# A nanobody at the pocket of a peptidylprolyl isomerase

A tyrosine sits at the pocket of this peptidylprolyl isomerase, offering a hydroxyl group to any protein backbone that comes near. Around it lie aromatic and aliphatic side chains, several charged residues and a loop bearing methionine and isoleucines. The binder here is a nanobody that reaches this site with its three variable loops, CDR1, CDR2 and CDR3.

Target sequence: MTVTVETLQAGDGQNFPKKGDTVSMHYVGTLLNGNKFDSSRDRGQPFQTKIGVGQVIKGWDEGVPQLSLGQKAKLTCTPDYAYGSRAMGNIIPANSTLIFEVELLKIN

Starting nanobody: QLQLVESGGGLVQAGGSMRLSCAASRNIDGYFMGWHRQAPGKQRELVAKIFHTRIDYADSVKGRFTISRDNTKNTVYLQMNSLKVEDTAVYYCAALEPGKTADYWGQGTQVTVSS

This is the structural model for those sequences.
């Protein structure tokens, strides 16, 4: 198992990101224990990235293309699909499973 | 594209103090910001990391080094006190946007602690 995608709110069912597309999305990231470590919503700024090209963690690169425009989903990313053995200080411990509530706002 | 420029390095006697600065080319709010160092013949190691209000230090520098940031100046600082010869290294500033896989790195600044 690599990344699990659970739909929270349906998207348009028609427009999906392709490899190399630029996506804009909001996310809320939590550890398995429920502790929030980050939120683009708290900053009021959508996150933007090329998708499918290794610029983001594998869980997003593989999970976000499964969302259609407007979809909200919960992505559960095992460590190898997140940051693996890399710790971000004590904010994200090594070998953490990360959970993201993602909303796909815009493609290109 | 985020650019990071370190400054403040130089030669200092053991027991002394030095402050490093890392100027970012744009807003760094929401980034994992950190200082790493690489001594001759050793691997690069994390020294200090700051994210929002959360701060973490390597054990070897706890109580002696302080990381801070000024978002209005897009700058991160490393205050180094009670310096030891073992602190001699090139110090690098690093930034990581959450979710991204590649860090941005500065060019580094040399810190040399003489006995």
């Amino acid at each position: 198992m690599t990344v699990t995608v659970e739909t929270l709110q349906a998207g348009d069912g028609q427009n999906f990101p392709k490899k190399g597309d630029t996506v804009s999305m909001h996310y809320v990231g939590t550890l398995l224990n429920g502790n929030k470590f980050d939120s683009s919503r708290d900053r009021g700024q959508p996150f933007q990235t090329k998708i499918g090209v290794g610029q983001v963690i594998k869980g997003w690169d593989e999970g976000v293309p499964q969302l259609s425009l407007g979809q909200k989903a919960k992505l559960t990313c095992t460590p190898d699909y997140a940051y693996g053995s890399r710790a971000m200080g004590n904010i994200i411990p090594a070998n953490s499973t990360l959970i993201f509530e993602v909303e796909l706002l815009k493609i290109n | 594209q985020l650019q990071l420029v370190e400054s403040g390095g130089g030669l200092v006697q053991a027991g002394g103090s030095m402050r490093l600065s890392c100027a970012a080319s744009r807003n760094i709010d929401g980034y994992f910001m950190g200082w790493h160092r690489q001594a001759p013949g050793k691997q690069r190691e994390l020294v200090a990391k700051i994210f929002h209000t959360r701060i973490d230090y390597a054990d070897s520098v706890k109580g002696r080094f302080t990381i801070s940031r000024d978002n209005t100046k897009n700058t991160v600082y490393l205050q180094m006190n009670s310096l030891k010869v073992e602190d001699t290294a090139v110090y690098y500033c690093a930034a990581l946007e959450p979710g991204k896989t590649a860090d941005y790195w500065g060019q580094g600044t040399q810190v040399t602690v003489s006995s």

All structures and mutation effects here come from computational prediction, and none is measured. Each variant is built on and compared with the reference, the best design up to that point. Numbering runs sequentially along each chain and follows no antibody scheme, which makes the target's tyrosine Tyr83.

## CDR3 in the pocket

The first variant is K100W. The binder's Lys100 lies against the target's Phe47, Thr49 and Val56, while its backbone hydrogen bonds to Tyr83. Predicted binding is reduced, and no reliable pose emerges. A rigid indole may be too bulky for a space that a flexible lysine can thread.

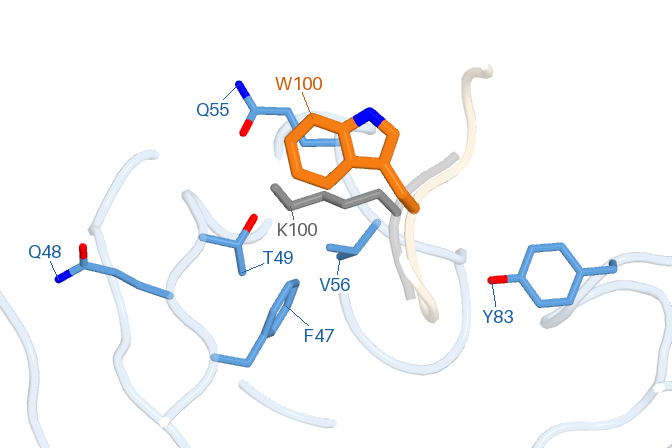
K100W, with the old side chain in gray, the new one in orange and target residues, including Phe47, Thr49, Val56 and Tyr83, in blue. Throughout, dashed lines are the polar contacts of just the one model drawn; the text goes by what most predictions agree on, which may be fewer bonds.

G99R and T101D change the flanking positions together. Gly99 hydrogen bonds through its backbone to the target's Ile57 and Tyr83, and Thr101 bonds to the backbone of Gly54 and Gln55 while touching Gln55, Val56 and Ile57. The pair lowers predicted binding and leaves the pose uncertain. Crowding at 99 or a partly buried charge at 101 could each be responsible.

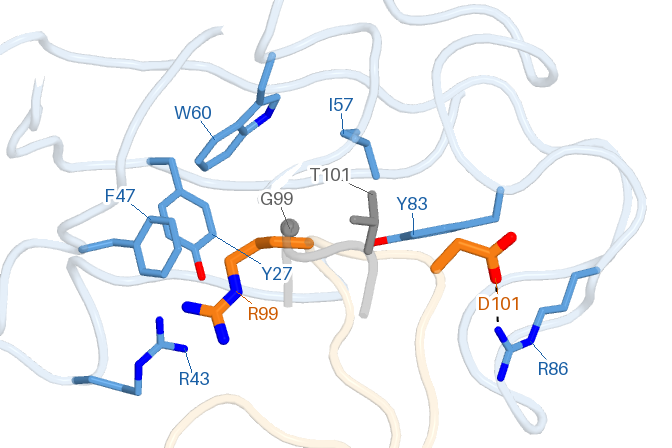
G99R and T101D near the target's Tyr27, Ile57, Trp60, Tyr83 and Arg86.

## CDR2 and the loop around Gly89

R54Y and D56G both fall in CDR2, where Arg54 rests on the target's Ile91, and Asp56 touches Gly89 and hydrogen bonds to the Asn90 backbone. Predicted binding drops. With no dependable model of the complex, the cost cannot be divided between the added ring and the removed side chain.

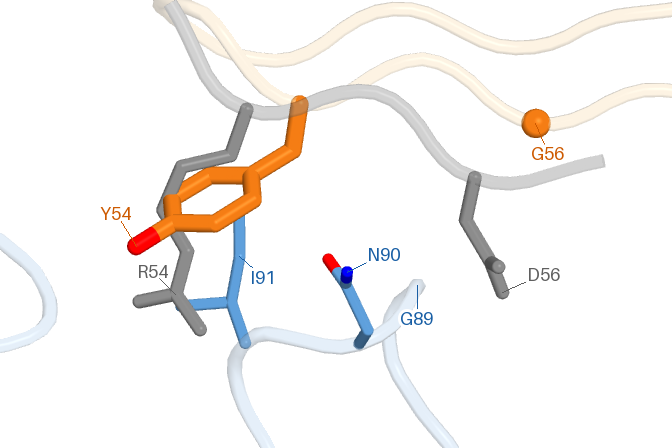
R54Y and D56G beside the target's Gly89, Asn90 and Ile91.

D56R changes only the aspartate, reversing the charge next to the target's Gly89 and Asn90. Binding is predicted to weaken, and the nanobody has no clear placement. Arginine probably gives up the backbone hydrogen bond without offering a good fit in return.

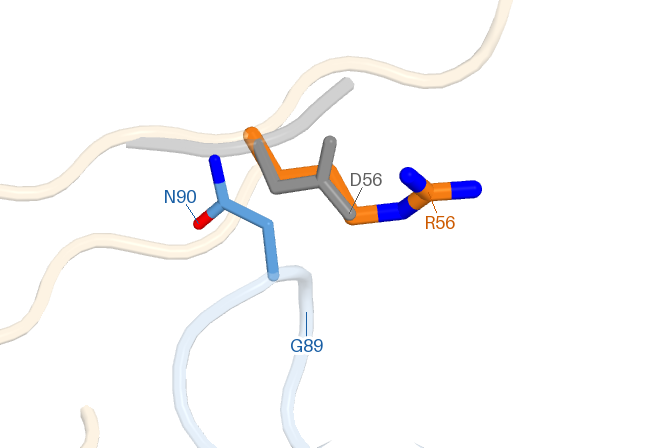
D56R next to the target's Gly89 and Asn90.

D56L with T101W puts hydrophobic residues in place of two that hydrogen bond to the target's backbone, Asp56 at Asn90 and Thr101 at Gly54 and Gln55. The result is reduced predicted binding, without a trustworthy pose. Tryptophan may be too large for the threonine's place, though the leucine could also contribute.

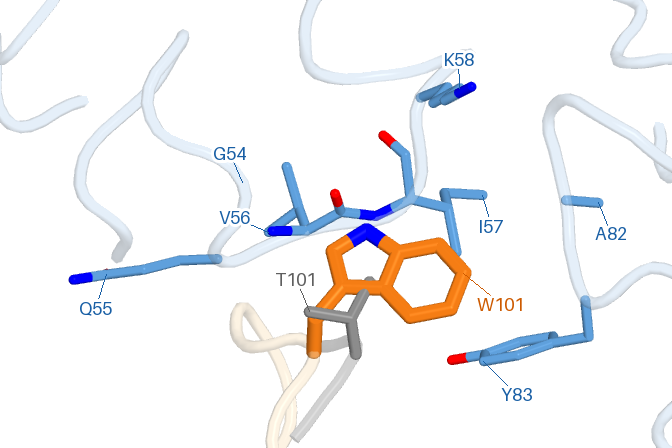
T101W laid onto the earlier design's pose, near the target's Gly54, Gln55, Val56 and Ile57.

D56Y puts an aromatic ring where the aspartate meets the target's Gly89 and Asn90. Predicted binding improves, and this variant becomes the reference. Tyr56 stays against Gly89 but lacks the bond to Asn90, and the binder's Lys100 loses contact with Thr49. Glycine leaves the target's backbone exposed, and a flat ring may cover it better than aspartate or arginine does.

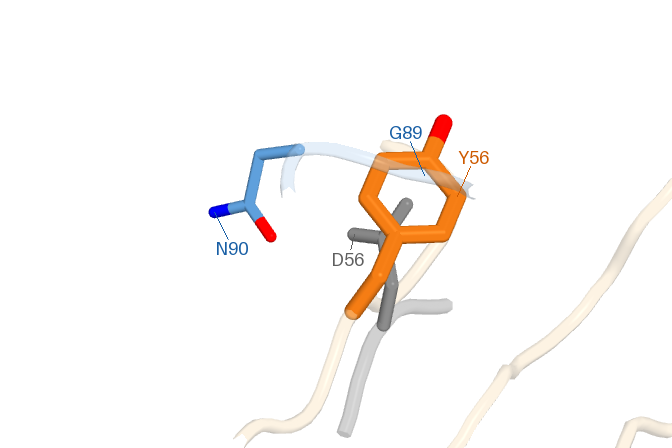
D56Y alongside the target's Gly89 and Asn90.

## CDR1 and the flanks of CDR3

D29W enlarges a CDR1 residue that only grazes the target's Arg43. Predicted binding falls sharply, and the complex cannot be modelled with confidence. So faint an original contact does not explain a loss this large.

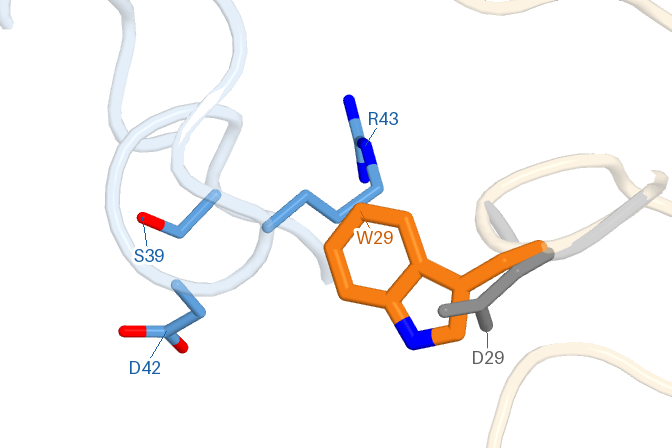
D29W laid onto the earlier design's pose, with the target's Ser39, Asp42 and Arg43.

L96I swaps one isomer for another in CDR3, where Leu96 nestles against the target's Tyr83 and Met88. This greatly reduces predicted binding and yields no reliable pose. Size and hydrophobicity hardly change, so shape is the likely cause: isoleucine branches right beside the backbone and may disturb the loop.

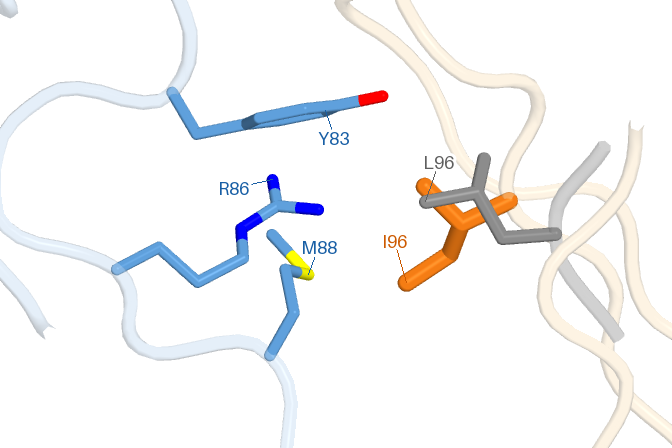
L96I among the target's Tyr83, Arg86 and Met88.

T101V replaces a hydroxyl with a methyl group. Thr101 uses that hydroxyl to bond to the backbone of the target's Gly54 and Gln55, and it also touches Val56 and Ile57. Predicted binding is improved, so Val101 joins Tyr56 in the reference. Valine keeps the backbone-to-backbone bond with Gln55 and fits against Gln55, Val56 and Ile57. This patch apparently values a compact nonpolar group above the hydroxyl's bonds, which have to compete with water.

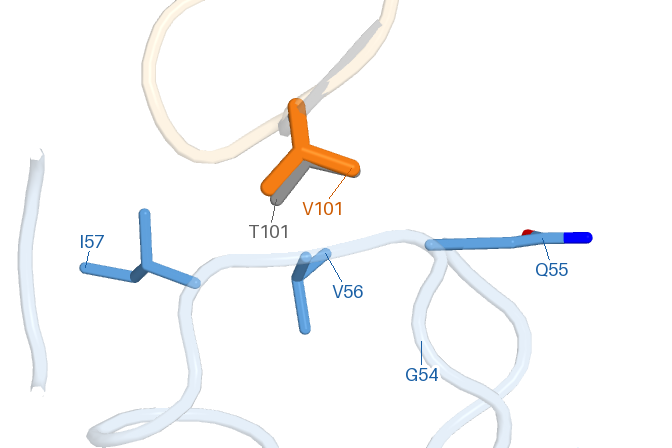
T101V beside the target's Gly54, Gln55, Val56 and Ile57.

F32Y adds a hydroxyl to the CDR1 ring that contacts the target's Met88 and Ile91. Predicted binding declines. Tyr32 keeps Ile91 but loses Met88, and the binder's His52 loses a hydrogen bond to the target's Asp38, although Val101 gains a backbone bond to Arg86. A polar tip probably sits poorly in this hydrophobic patch and shifts the fit.

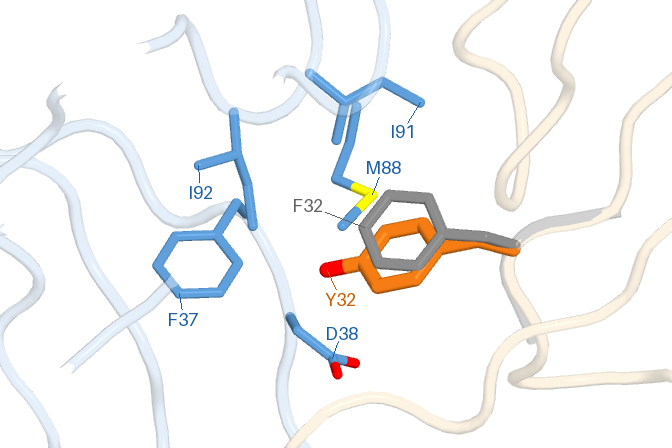
F32Y with the target's Asp38, Met88, Ile91 and Ile92.

## Around Ile91, Phe47 and Arg86

R54F alters a binder arginine that, in the current reference, leans on the target's Ile91 and hydrogen bonds to the Lys36 backbone. Predicted binding is much reduced, with no well-defined pose. Phenylalanine cannot make that bond, and its stiff ring may not fit where arginine bends.

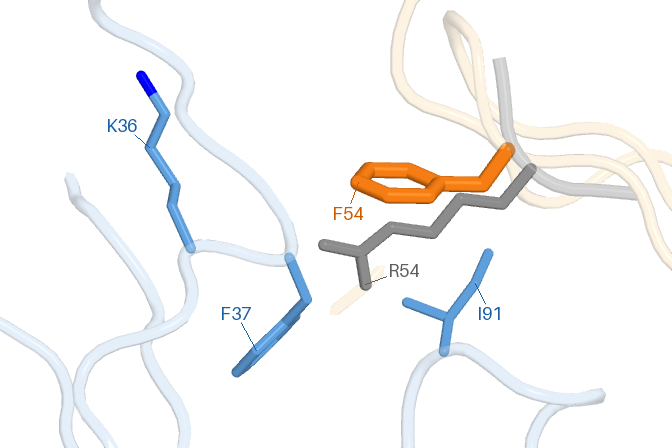
R54F near the target's Lys36, Phe37 and Ile91.

R54A trims the same arginine, with its reach to the target's Lys36 and Ile91, down to a methyl group. This also reduces predicted binding, though less severely. Ala54 still touches Ile91, but the Lys36 bond is gone. Together the two variants suggest that losing the long polar side chain has a cost, and that a ring adds to it.

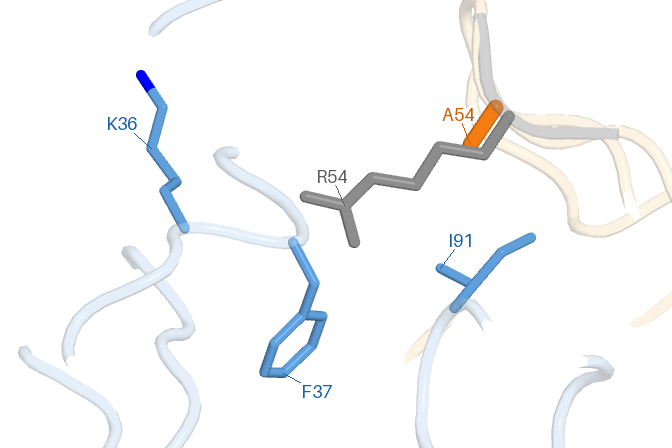
R54A near the target's Lys36, Phe37 and Ile91.

K100I returns to the CDR3 lysine, which now runs along the target's Phe47, Gln55 and Val56 with its backbone bonded to Tyr83. A steep fall in predicted binding follows, and the pose is unresolved. Tryptophan also fares poorly here, so hydrophobicity alone seems insufficient. Length, flexibility and a polar end may all matter.

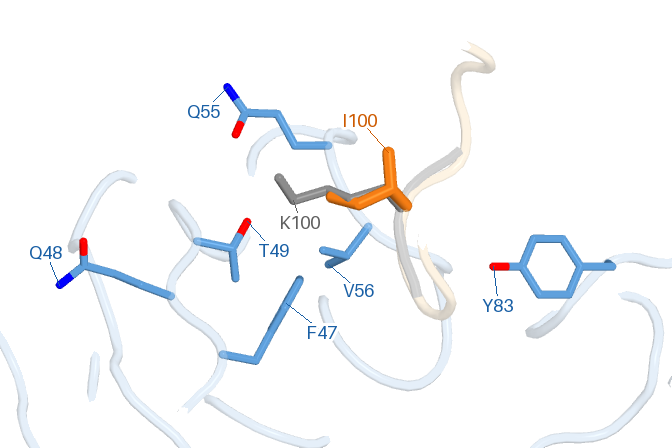
K100I among the target's Phe47, Gln55, Val56 and Tyr83.

F51R puts a positive charge where the binder's Phe51 touches the target's Asp38 and Ile91. Predicted binding is strongly reduced. Arg51 forms a salt bridge with Asp38 and bonds to the Phe37 backbone, but it leaves Ile91 and approaches the like-charged Arg43. The binder's His52 also loses its bond to Asp38, and Tyr56 its contact with Asn90. The new polar contacts probably cannot repay the repulsion and lost packing.

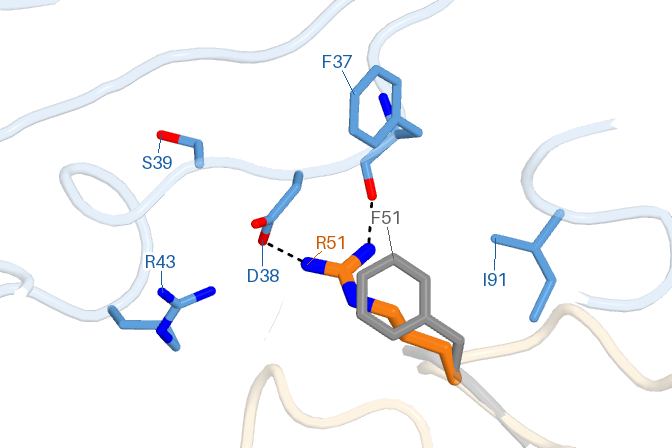
F51R with the target's Phe37, Asp38, Arg43 and Ile91.

D29Q and D103W remove two negative charges from the binder. Asp29 has no consistent partner in this reference, whereas Asp103 forms a salt bridge with the target's Arg86. Predicted binding drops heavily, and no convincing complex forms. Losing the salt bridge is a plausible cause, but D29W shows that position 29 can be sensitive too.

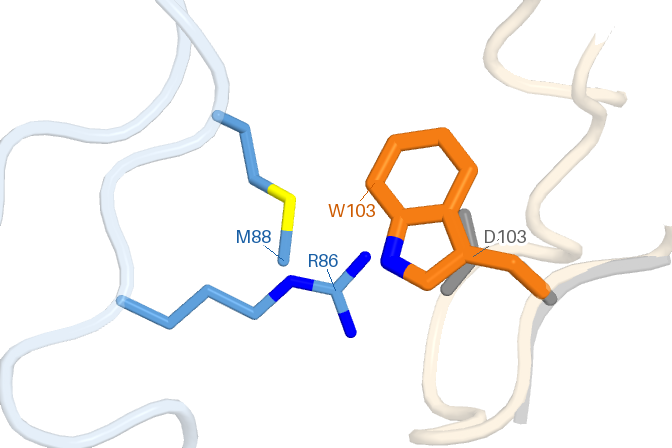
D103W laid onto the earlier design's pose, beside the target's Arg86 and Met88.

F51L exchanges the ring lying against the target's Asp38 and Ile91 for a smaller aliphatic side chain. The change improves predicted binding and is carried forward. Leu51 keeps Ile91 and touches Phe37 in place of Asp38. Elsewhere, the binder's Val101 gains a backbone bond to the target's Arg86, and the binder's Lys49 no longer sits near that positive charge. Leucine likely preserves the hydrophobic contact that arginine loses while fitting more easily than phenylalanine.

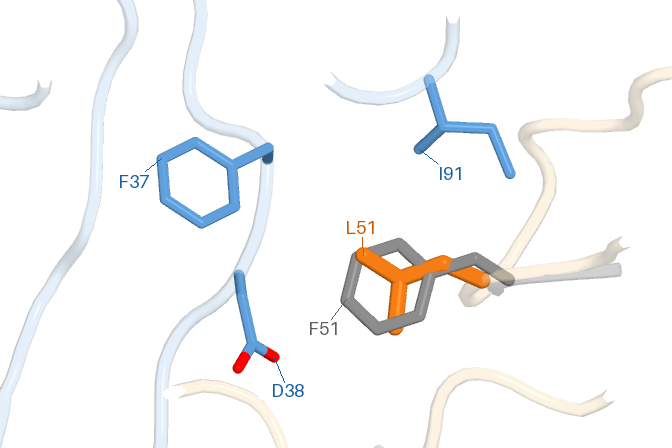
F51L among the target's Phe37, Asp38 and Ile91.

## The tip of CDR3 and the pocket lining

P98V and K100R come together. Pro98 touches the target's Asp38, and Lys100 lies along Phe47, Gln55 and Val56. Predicted binding rises, and both mutations enter the reference. Val98 reaches the target's Tyr27 as well as Asp38. Arg100 keeps Phe47 and the backbone bond to Tyr83, trading Gln55 and Val56 for hydrogen bonds to Thr49 and the Gln48 backbone. The binder's Phe32 also gains contact with Tyr83, and Arg54 with Phe37. Fuller packing and new polar bonds may both help, but neither mutation is tested alone.

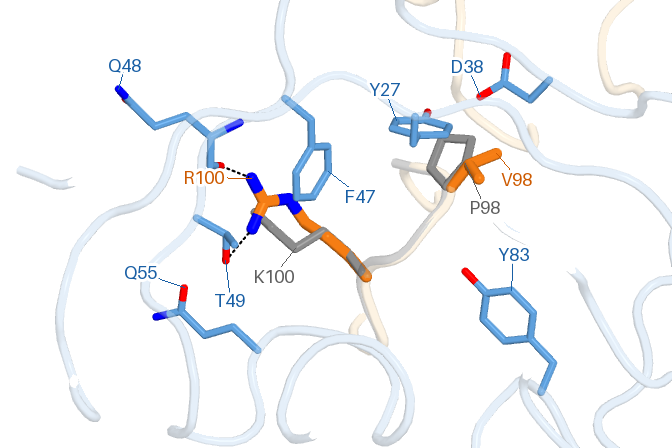
P98V and K100R with the target's Tyr27, Asp38, Phe47, Gln48 and Thr49.

R100H shortens the side chain that now crosses the target's Phe47 to bond with Gln48 and Thr49. Predicted binding is reduced. His100 contacts Phe47, Gln55 and Val56, much as lysine does, and retains the backbone bond to Tyr83. It makes no bond to Gln48 or Thr49, which suggests that arginine's reach to that strand is useful.

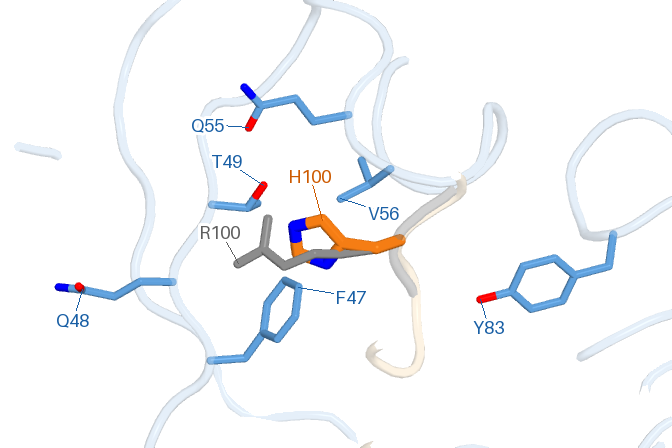
R100H near the target's Phe47, Gln48, Thr49, Gln55 and Val56.

F32M is paired with G99A. The binder's Phe32 sits among the target's Tyr83, Met88, Ile91 and Ile92, while the Gly99 backbone bonds to Ile57 and Tyr83. Binding is predicted to be far weaker, and the pose is uncertain. Even a methyl group may crowd the loop's close approach to the pocket, but the missing ring could matter as much.

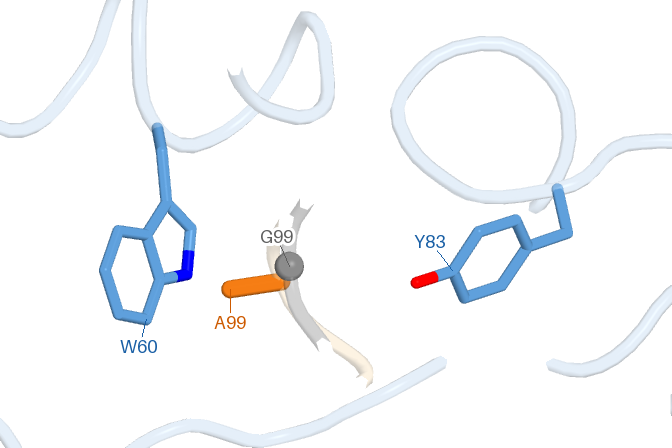
G99A beside the target's Trp60 and Tyr83.

## What this target wants from a binder

The best design overall carries F51L, D56Y, P98V, K100R and T101V. Its predicted binding is greatly improved over the start, and its interface is modelled with confidence.

Final nanobody: QLQLVESGGGLVQAGGSMRLSCAASRNIDGYFMGWHRQAPGKQRELVAKILHTRIYYADSVKGRFTISRDNTKNTVYLQMNSLKVEDTAVYYCAALEVGRVADYWGQGTQVTVSS

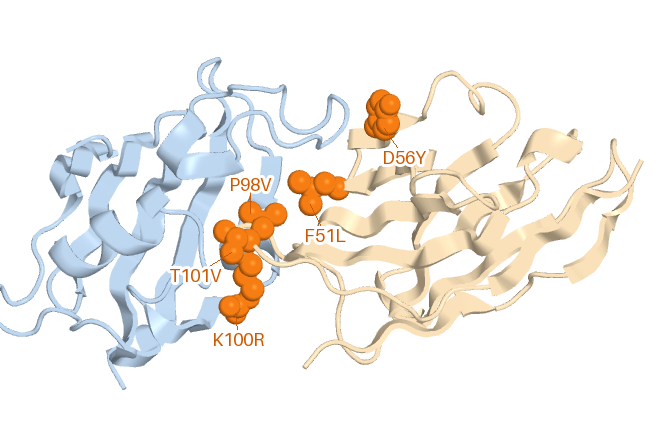
The whole final complex, with the target in pale blue, the binder in pale orange and the side chains that differ from the start as orange spheres.

The predictions favor a CDR3 whose backbone, from positions 99 to 101, hydrogen bonds to the target's Gln55, Ile57 and Tyr83. The preferred loop has a compact hydrophobic valine at 101 and a long arginine at 100 that reaches Gln48 and Thr49, accompanied by valine at 98. At 96, leucine suits Tyr83 and Met88 far better than isoleucine. Gly99 and the salt bridge from Asp103 to the target's Arg86 look worth keeping, although both are changed only alongside other mutations.

Around the target's Met88 and Ile91, the models prefer nonpolar side chains, with phenylalanine at binder position 32 and leucine at 51. They also favor a flexible arginine at 54 and a tyrosine at 56 to cover the target's Gly89.

The changes to avoid, by these predictions, are tryptophan at 29 or 100, isoleucine at 96 or 100, histidine at 100, a hydroxyl on the ring at 32, phenylalanine or alanine at 54, and arginine at 51 or 56. Overall, the site appears to reward closely fitted packing more than added bulk, and a new salt bridge is no assurance of better predicted binding.